The target is a DUF1801 domain-containing protein from Microbacteriaceae.

Target sequence: MVEASSFERSNPMTDATTPVPASPDVDRYLAGLAPEQGGPLSRLCGGIRGIAPAGTIENIKWNGPNYALDGTDRVTLGIDPRGKVRVVMHRGVKIVDAEGFSFDDDTGLVRWAAADRGVITLPADEIDRHLASIVSLIDRWLRL

Starting minibinder: MNLEKVFERTVKLRSGKTATVTAYLDKDNPKNMRYYHFKDNDSGKTGGIYIPKSDIEEDDDELVFLAEVYL

Computed backbone of the complex, before any changes:
């Protein structure tokens, strides 16, 4: 509901409060990672927390950070078996077809396994270079 | 490696292609962890995910989802 005013537009990363409360389970997960993975993934989670719509729930799903909206998992993060960071954009397990669904992705970062299931896989040391693009894409994804 | 195969199933992906899903129990981890291995039967591409059994019901919709995103 509340739109940021023209002056009162604040960088979510610099606000005194964030729209999505940090999950202690996610913070514990991040703290347990090797620093090379934990740093970049923490910054990605921070970006998502700063832009996600009101009502977004952060929790652990499939052994990684997860963001759910209206009872449906939408963004699931993780570390793949080779140590790379995964970002999965989806509409949960229960939505089994993509009829009528379209989403414009101009990043070149996403492997689209289906029209509504996209996966970014990057070495942890490349996350920061793409952080703004990934967070912007997720912002659009979460407002569908 | 101390993995024990629990099952192997073929699932039909939303593309119409099939994937083979093989689930393994990690006998060394007391937290009931599963390694799910996926193989795209057309391309031969593989992938996997390592999660606690409590995170998954292993029905067809869930296995298709995991295969599509983790291949």
């Amino acid at each position: 509901m509340v739109e940021a005013s023209s002056f009162e537009r604040s960088n979510p990363m610099t606000d005194a409060t964030t729209p999505v409360p940090a999950s202690p389970d996610v913070d514990r997960y991040l703290a347990g990672l090797a620093p090379e993975q934990g740093g970049p993934l923490s910054r990605l989670c921070g970006g998502i927390r700063g832009i996600a719509p009101a009502g977004t729930i952060e929790n652990i799903k499939w052994n990684g950070p997860n963001y759910a909206l209206d009872g449906t998992d939408r963004v699931t993060l993780g570390i793949d078996p080779r140590g790379k960071v995964r970002v999965v954009m989806h509409r949960g397990v229960k939505i089994v077809d993509a009829e009528g669904f379209s989403f414009d992705d101009d990043t070149g970062l996403v492997r689209w396994a289906a029209a509504d299931r996209g996966v970014i896989t990057l070495p942890a040391d490349e996350i920061d270079r793409h952080l703004a693009s990934i967070v912007s894409l997720i912002d659009r994804w979460l407002r569908l | 490696m101390n993995l024990e195969k629990v099952f192997e199933r073929t699932v039909k992906l939303r593309s119409g292609k099939t994937a083979t899903v093989t689930a393994y129990l990690d006998k060394d981890n007391p937290k009931n962890m599963r390694y799910y291995h996926f193989k795209d039967n057309d391309s031969g591409k593989t992938g996997g995910i390592y999660i606690p059994k409590s995170d998954i019901e292993e029905d067809d919709d869930e296995l298709v989802f995991l295969a599509e995103v983790y291949l």

All structures and binding outcomes here are computational predictions, and none has been measured.

## Ile49Val/Val69Thr

How does the binder respond to Ile49Val/Val69Thr? Predicted affinity is lower, so the starting design remains the incumbent. On the binder's helix, Thr69 keeps the backbone hydrogen bond to target Arg111 and the contact with Val88 but loses Val119. Strand residue 49 gives up a faint touch on target Trp62. A hydroxyl may suit the target's valines poorly, though either substitution could be responsible.

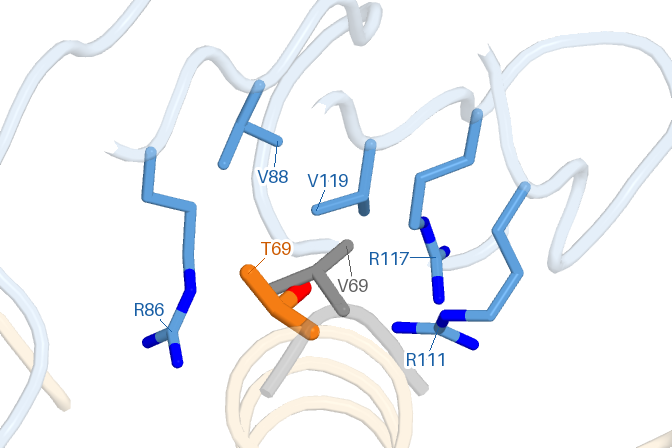
Val69Thr, old side chain gray and new orange, is shown with target Val88, Arg111 and Val119 in blue. Each close-up shows one of several predicted models, with close polar atoms joined by dashes; the text goes by what most predictions agree on, which may be fewer bonds.

## Arg14Asp/Asp55Phe

What follows from two loop substitutions, Arg14Asp/Asp55Phe? The mutant ranks far lower and cannot be placed reliably on the target. Binder Arg14 had formed a salt bridge with target Asp116, which an aspartate would probably repel. Phenylalanine, meanwhile, cannot reproduce the hydrogen bond from the Asp55 side chain to target Trp62's backbone.

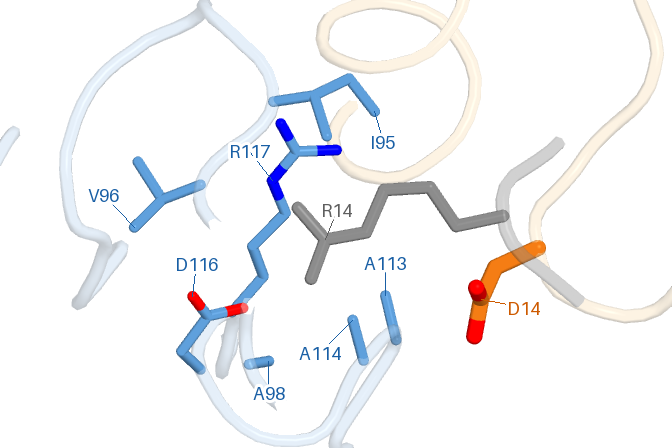
Arg14Asp is shown with target Ile95, Val96, Asp116 and Arg117.

## Asn2Ser/Tyr70Phe

What does Asn2Ser/Tyr70Phe do? Predicted affinity is about the same, and the incumbent stays. Loop residue 2 makes no lasting contact in either form. Phe70 still lies against target Arg86 and trades Val88 for Trp62, suggesting that the tyrosine hydroxyl is dispensable.

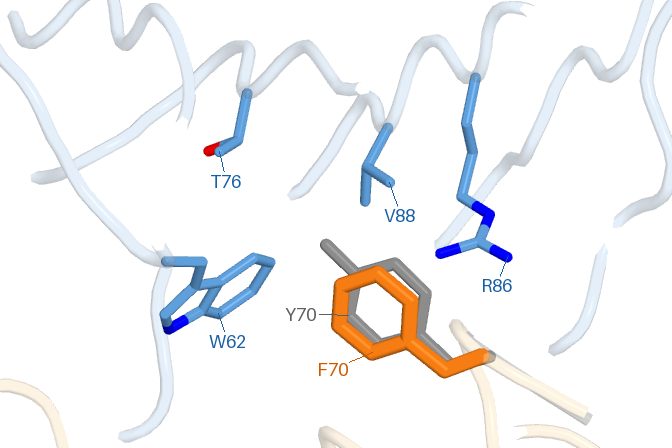
Tyr70Phe appears with target Trp62, Arg86 and Val88.

## Asp61Phe/Phe65Gly

How does Asp61Phe/Phe65Gly fare in the helix? It is predicted to impair binding severely. Phe65 had nestled among target Trp62, His90, Val93 and Arg117, whereas glycine only grazes the last two and may also loosen the helix. The contact between Phe61 and target Val96 apparently cannot compensate.

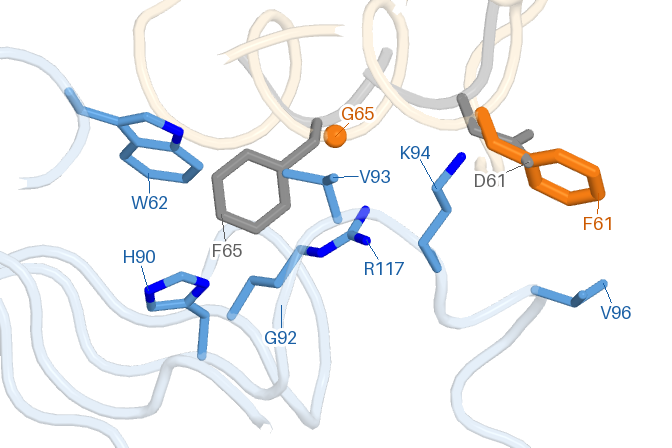
Phe65Gly and Asp61Phe are drawn with target Trp62, His90, Val93, Val96 and Arg117.

## Leu66Gln/Tyr70Phe

Where does Leu66Gln/Tyr70Phe place? It ranks lower than the incumbent. Since Tyr70Phe was tolerated alongside Asn2Ser, Leu66Gln is the likelier cause. Gln66 still touches target Trp62, but a polar amide probably matches that aromatic face less well than leucine does.

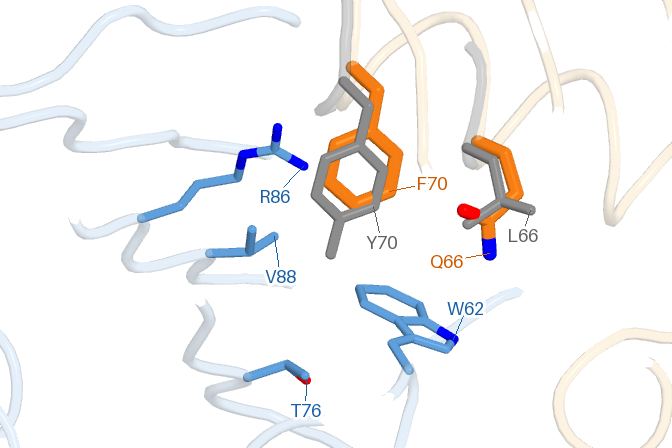
Tyr70Phe and Leu66Gln appear with target Trp62, Arg86 and Val88.

## Asp40Ser/Glu62Leu

What happens when Asp40Ser/Glu62Leu removes two acids? Predicted affinity is higher, and this mutant becomes the incumbent. Strand residue 40 has no stable contact, while helix residue 62 meets target Val93 before and after. Leucine plausibly suits that nonpolar neighbor better, although the substitutions are not tested separately. Binder Glu57 and Asp61 also settle against Val93.

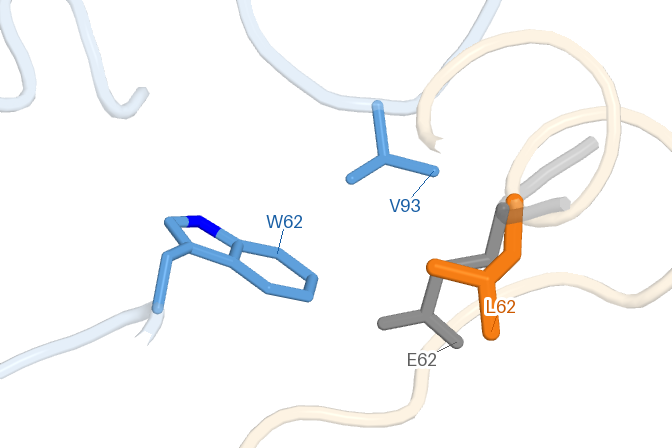
Glu62Leu is shown with target Trp62 and Val93.

## Asp55Thr/Asp61Val

And if Asp55Thr/Asp61Val removes two more? The pair is predicted to impair binding. Asp55 had hydrogen-bonded to the target backbone at Trp62, and Asp61 at Ile95. Thr55 loses steady contact and Val61 keeps only target Val93, so these acids seem to do specific polar work.

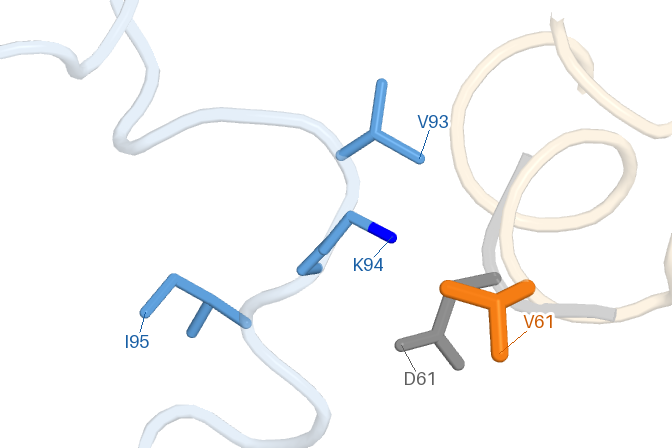
Asp61Val is drawn with target Val93, Lys94 and Ile95.

## Arg14Tyr/Phe65Tyr

What comes of introducing tyrosines with Arg14Tyr/Phe65Tyr? Predicted affinity is much lower. Tyr14 rests on target Ile95 and Ala114 but cannot form the salt bridge to Asp116. Tyr65 keeps all of phenylalanine's partners, which points toward the lost arginine as the main cost.

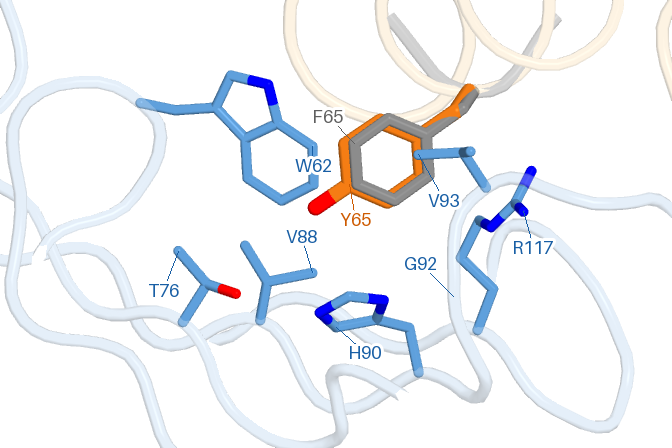
Phe65Tyr appears among target Trp62, His90, Val93 and Arg117.

## Ile49Trp/Val69Asp

How does Ile49Trp/Val69Asp compare? It ranks far lower. Trp49 reaches target Trp62 and Arg86, but Asp69 only brushes Val88 and loses the backbone hydrogen bond to Arg111. Despite the target's nearby arginines, a carboxylate is probably costly to bury where valine sat.

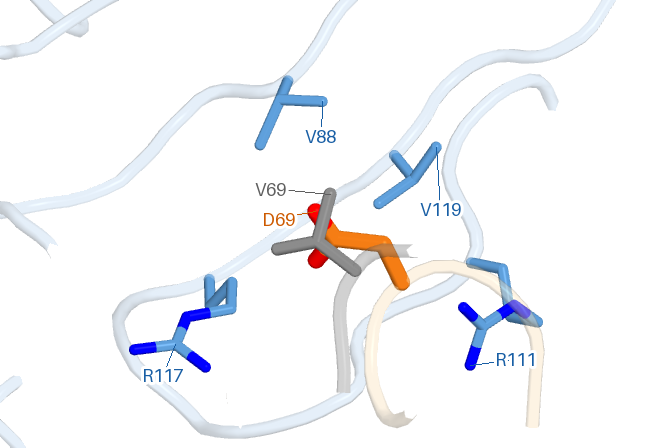
Val69Asp is shown with target Val88, Arg111, Arg117 and Val119.

## Glu68Trp/Val69Asp

What about the adjacent pair Glu68Trp/Val69Asp? Predicted affinity is far lower, with no dependable bound arrangement. Glu68 had formed a salt bridge with target Arg117, which tryptophan cannot do. Because the nonpolar Val69 is also lost, the share owed to position 68 is unclear.

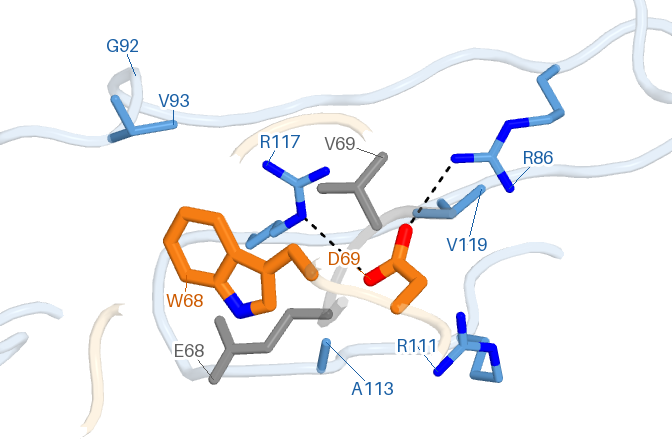
Glu68Trp and Val69Asp appear with target Arg111, Ala113, Arg117 and Val119.

## Glu57Asn/Glu58Ile

What is the effect of Glu57Asn/Glu58Ile, in the loop before the helix? The mutant ranks lower. Glu57 had paired with the charge of target Lys61 and touched Val93, and neutral Asn57 does neither. That may explain the drop, since residue 58 has no steady partner either way.

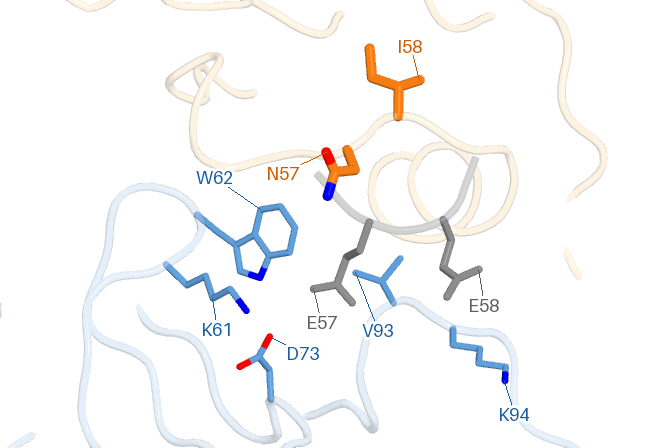
Glu57Asn and Glu58Ile are drawn with target Lys61, Asp73 and Val93.

## Ile49Tyr/Phe65Tyr

How does Ile49Tyr/Phe65Tyr turn out? It ranks about level, leaving the incumbent in place. Tyr49 adds a hydrogen bond to target Trp62's backbone, and Tyr65 preserves the ring's contacts. This supports blaming Arg14Tyr for the earlier result, though a gain at 49 could mask a cost at 65.

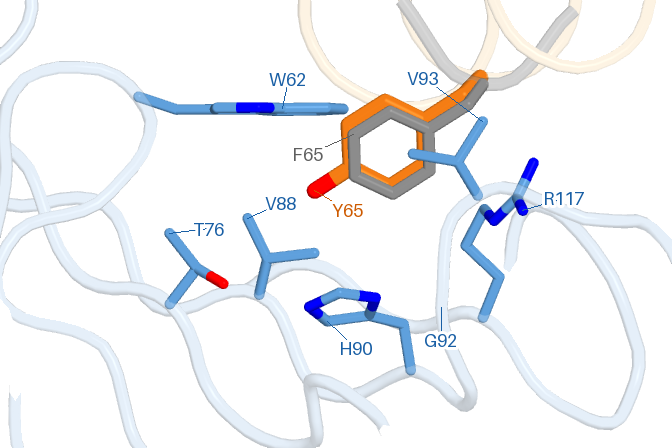
Phe65Tyr is shown with target Trp62, His90, Val93 and Arg117.

## Val64Phe/Val69Glu

What if Val64Phe/Val69Glu replaces two helix valines? The change is predicted to impair binding greatly, and no trustworthy complex emerges. Val64 had touched target Ile95, and Val69 target Val88 and Arg117. An acid at 69 is again suspect, but the bulk of Phe64 may contribute.

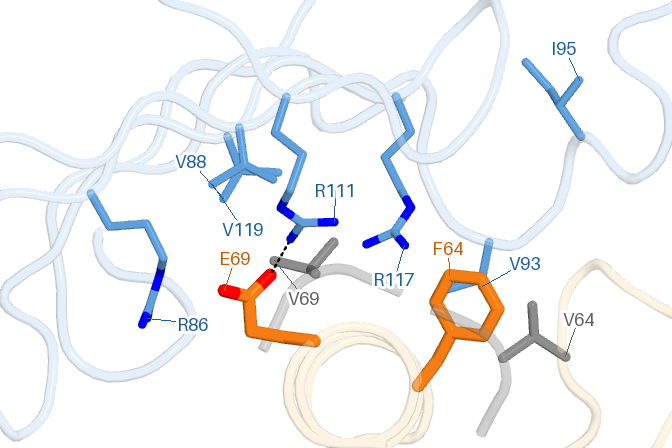
Val69Glu and Val64Phe appear with target Val88, Ile95, Arg111 and Arg117.

## Val64Ile/Phe65Trp

Where do the larger side chains of Val64Ile/Phe65Trp lead? They are predicted to improve binding, and both are carried forward. Ile64 stays against target Ile95. Trp65 retains phenylalanine's partners and extends to target Val88 and Gly92, so its broader ring may fill the site more completely, though Ile64 could share the credit.

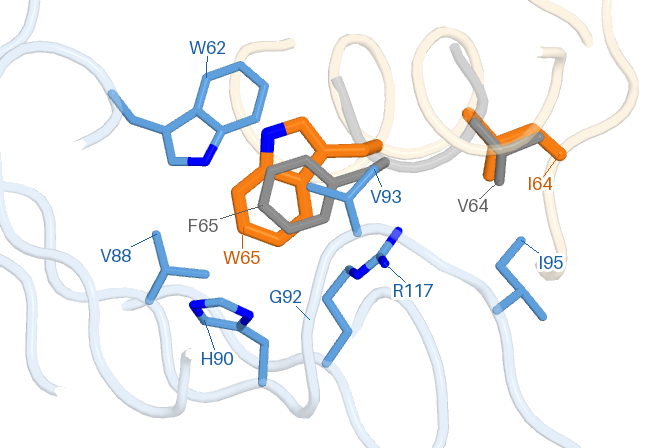
Phe65Trp and Val64Ile are drawn with target Trp62, Val88, His90, Gly92 and Ile95.

## Ile49Val/Asp55Phe

How does this incumbent take Ile49Val/Asp55Phe? Predicted affinity is much lower. Phe55 leans on target Trp62 but forfeits the hydrogen bond to its backbone and the contact with Lys61. Residue 49 loses only a glancing touch on target Asn63, making Asp55Phe the stronger suspect.

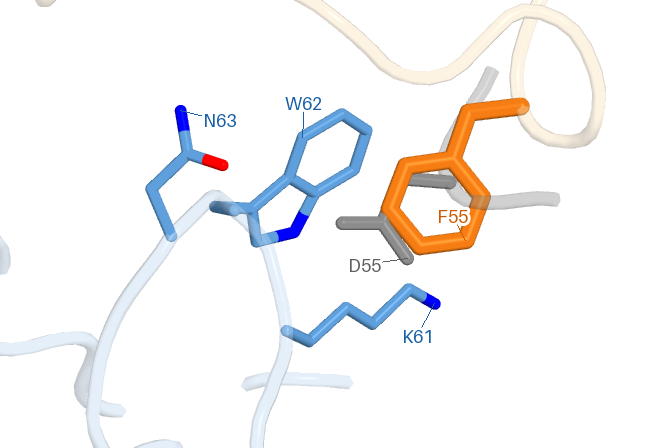
Asp55Phe is shown with target Lys61, Trp62 and Asn63.

## Gly48Ser/Leu62Phe

What does Gly48Ser/Leu62Phe bring? The mutant ranks higher and becomes the incumbent. Strand residue 48 makes no steady contact, and Phe62 keeps target Val93 while losing leucine's contact with target Trp62. Binder Asp55 regains a hydrogen bond from its own backbone to Trp62, and Glu57 and Asp61 return to target Val93. The binder may sit better, but the substituted residues' own contacts do not explain the gain.

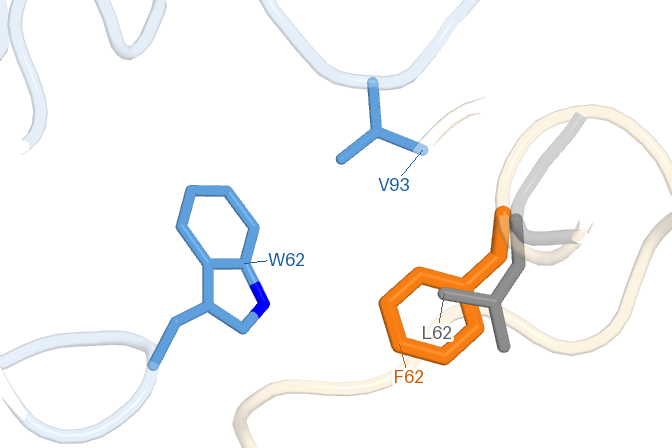
Leu62Phe appears with target Trp62 and Val93.

## What the predictions favor

The best design carries Asp40Ser/Gly48Ser/Glu62Phe/Val64Ile/Phe65Trp, and its predicted affinity is far higher than the starting design's.

Final sequence: MNLEKVFERTVKLRSGKTATVTAYLDKDNPKNMRYYHFKSNDSGKTGSIYIPKSDIEEDDDFLIWLAEVYL

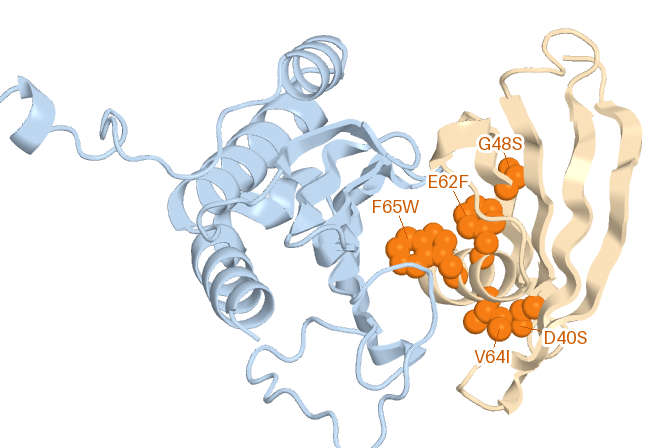
The final complex has the target in pale blue and the binder in pale orange, with substituted side chains as orange spheres.

The predictions favor a helix with a nonpolar face. At its center is a large aromatic at binder position 65, tryptophan in the best design, against target Trp62, Val88, His90, Val93 and Arg117. Around it, they favor valine at 69 by target Val88, a hydrophobic residue at 62 by Val93, an aliphatic one at 64 by Ile95, and leucine over glutamine at 66. Position 70 appears to accept tyrosine or phenylalanine.

Polar anchors border this face. Binder Arg14 pairs with target Asp116 and binder Glu68 with target Arg117, while binder Asp55 and Asp61 hydrogen-bond to the target backbone at Trp62 and Ile95. Binder Glu57 also seems worth keeping.

Since the substitutions come in pairs, each preference is an inference. Taken together, the predictions argue against glycine at 65, a polar or acidic residue at 69, and trading the charged anchors for extra hydrophobic contact.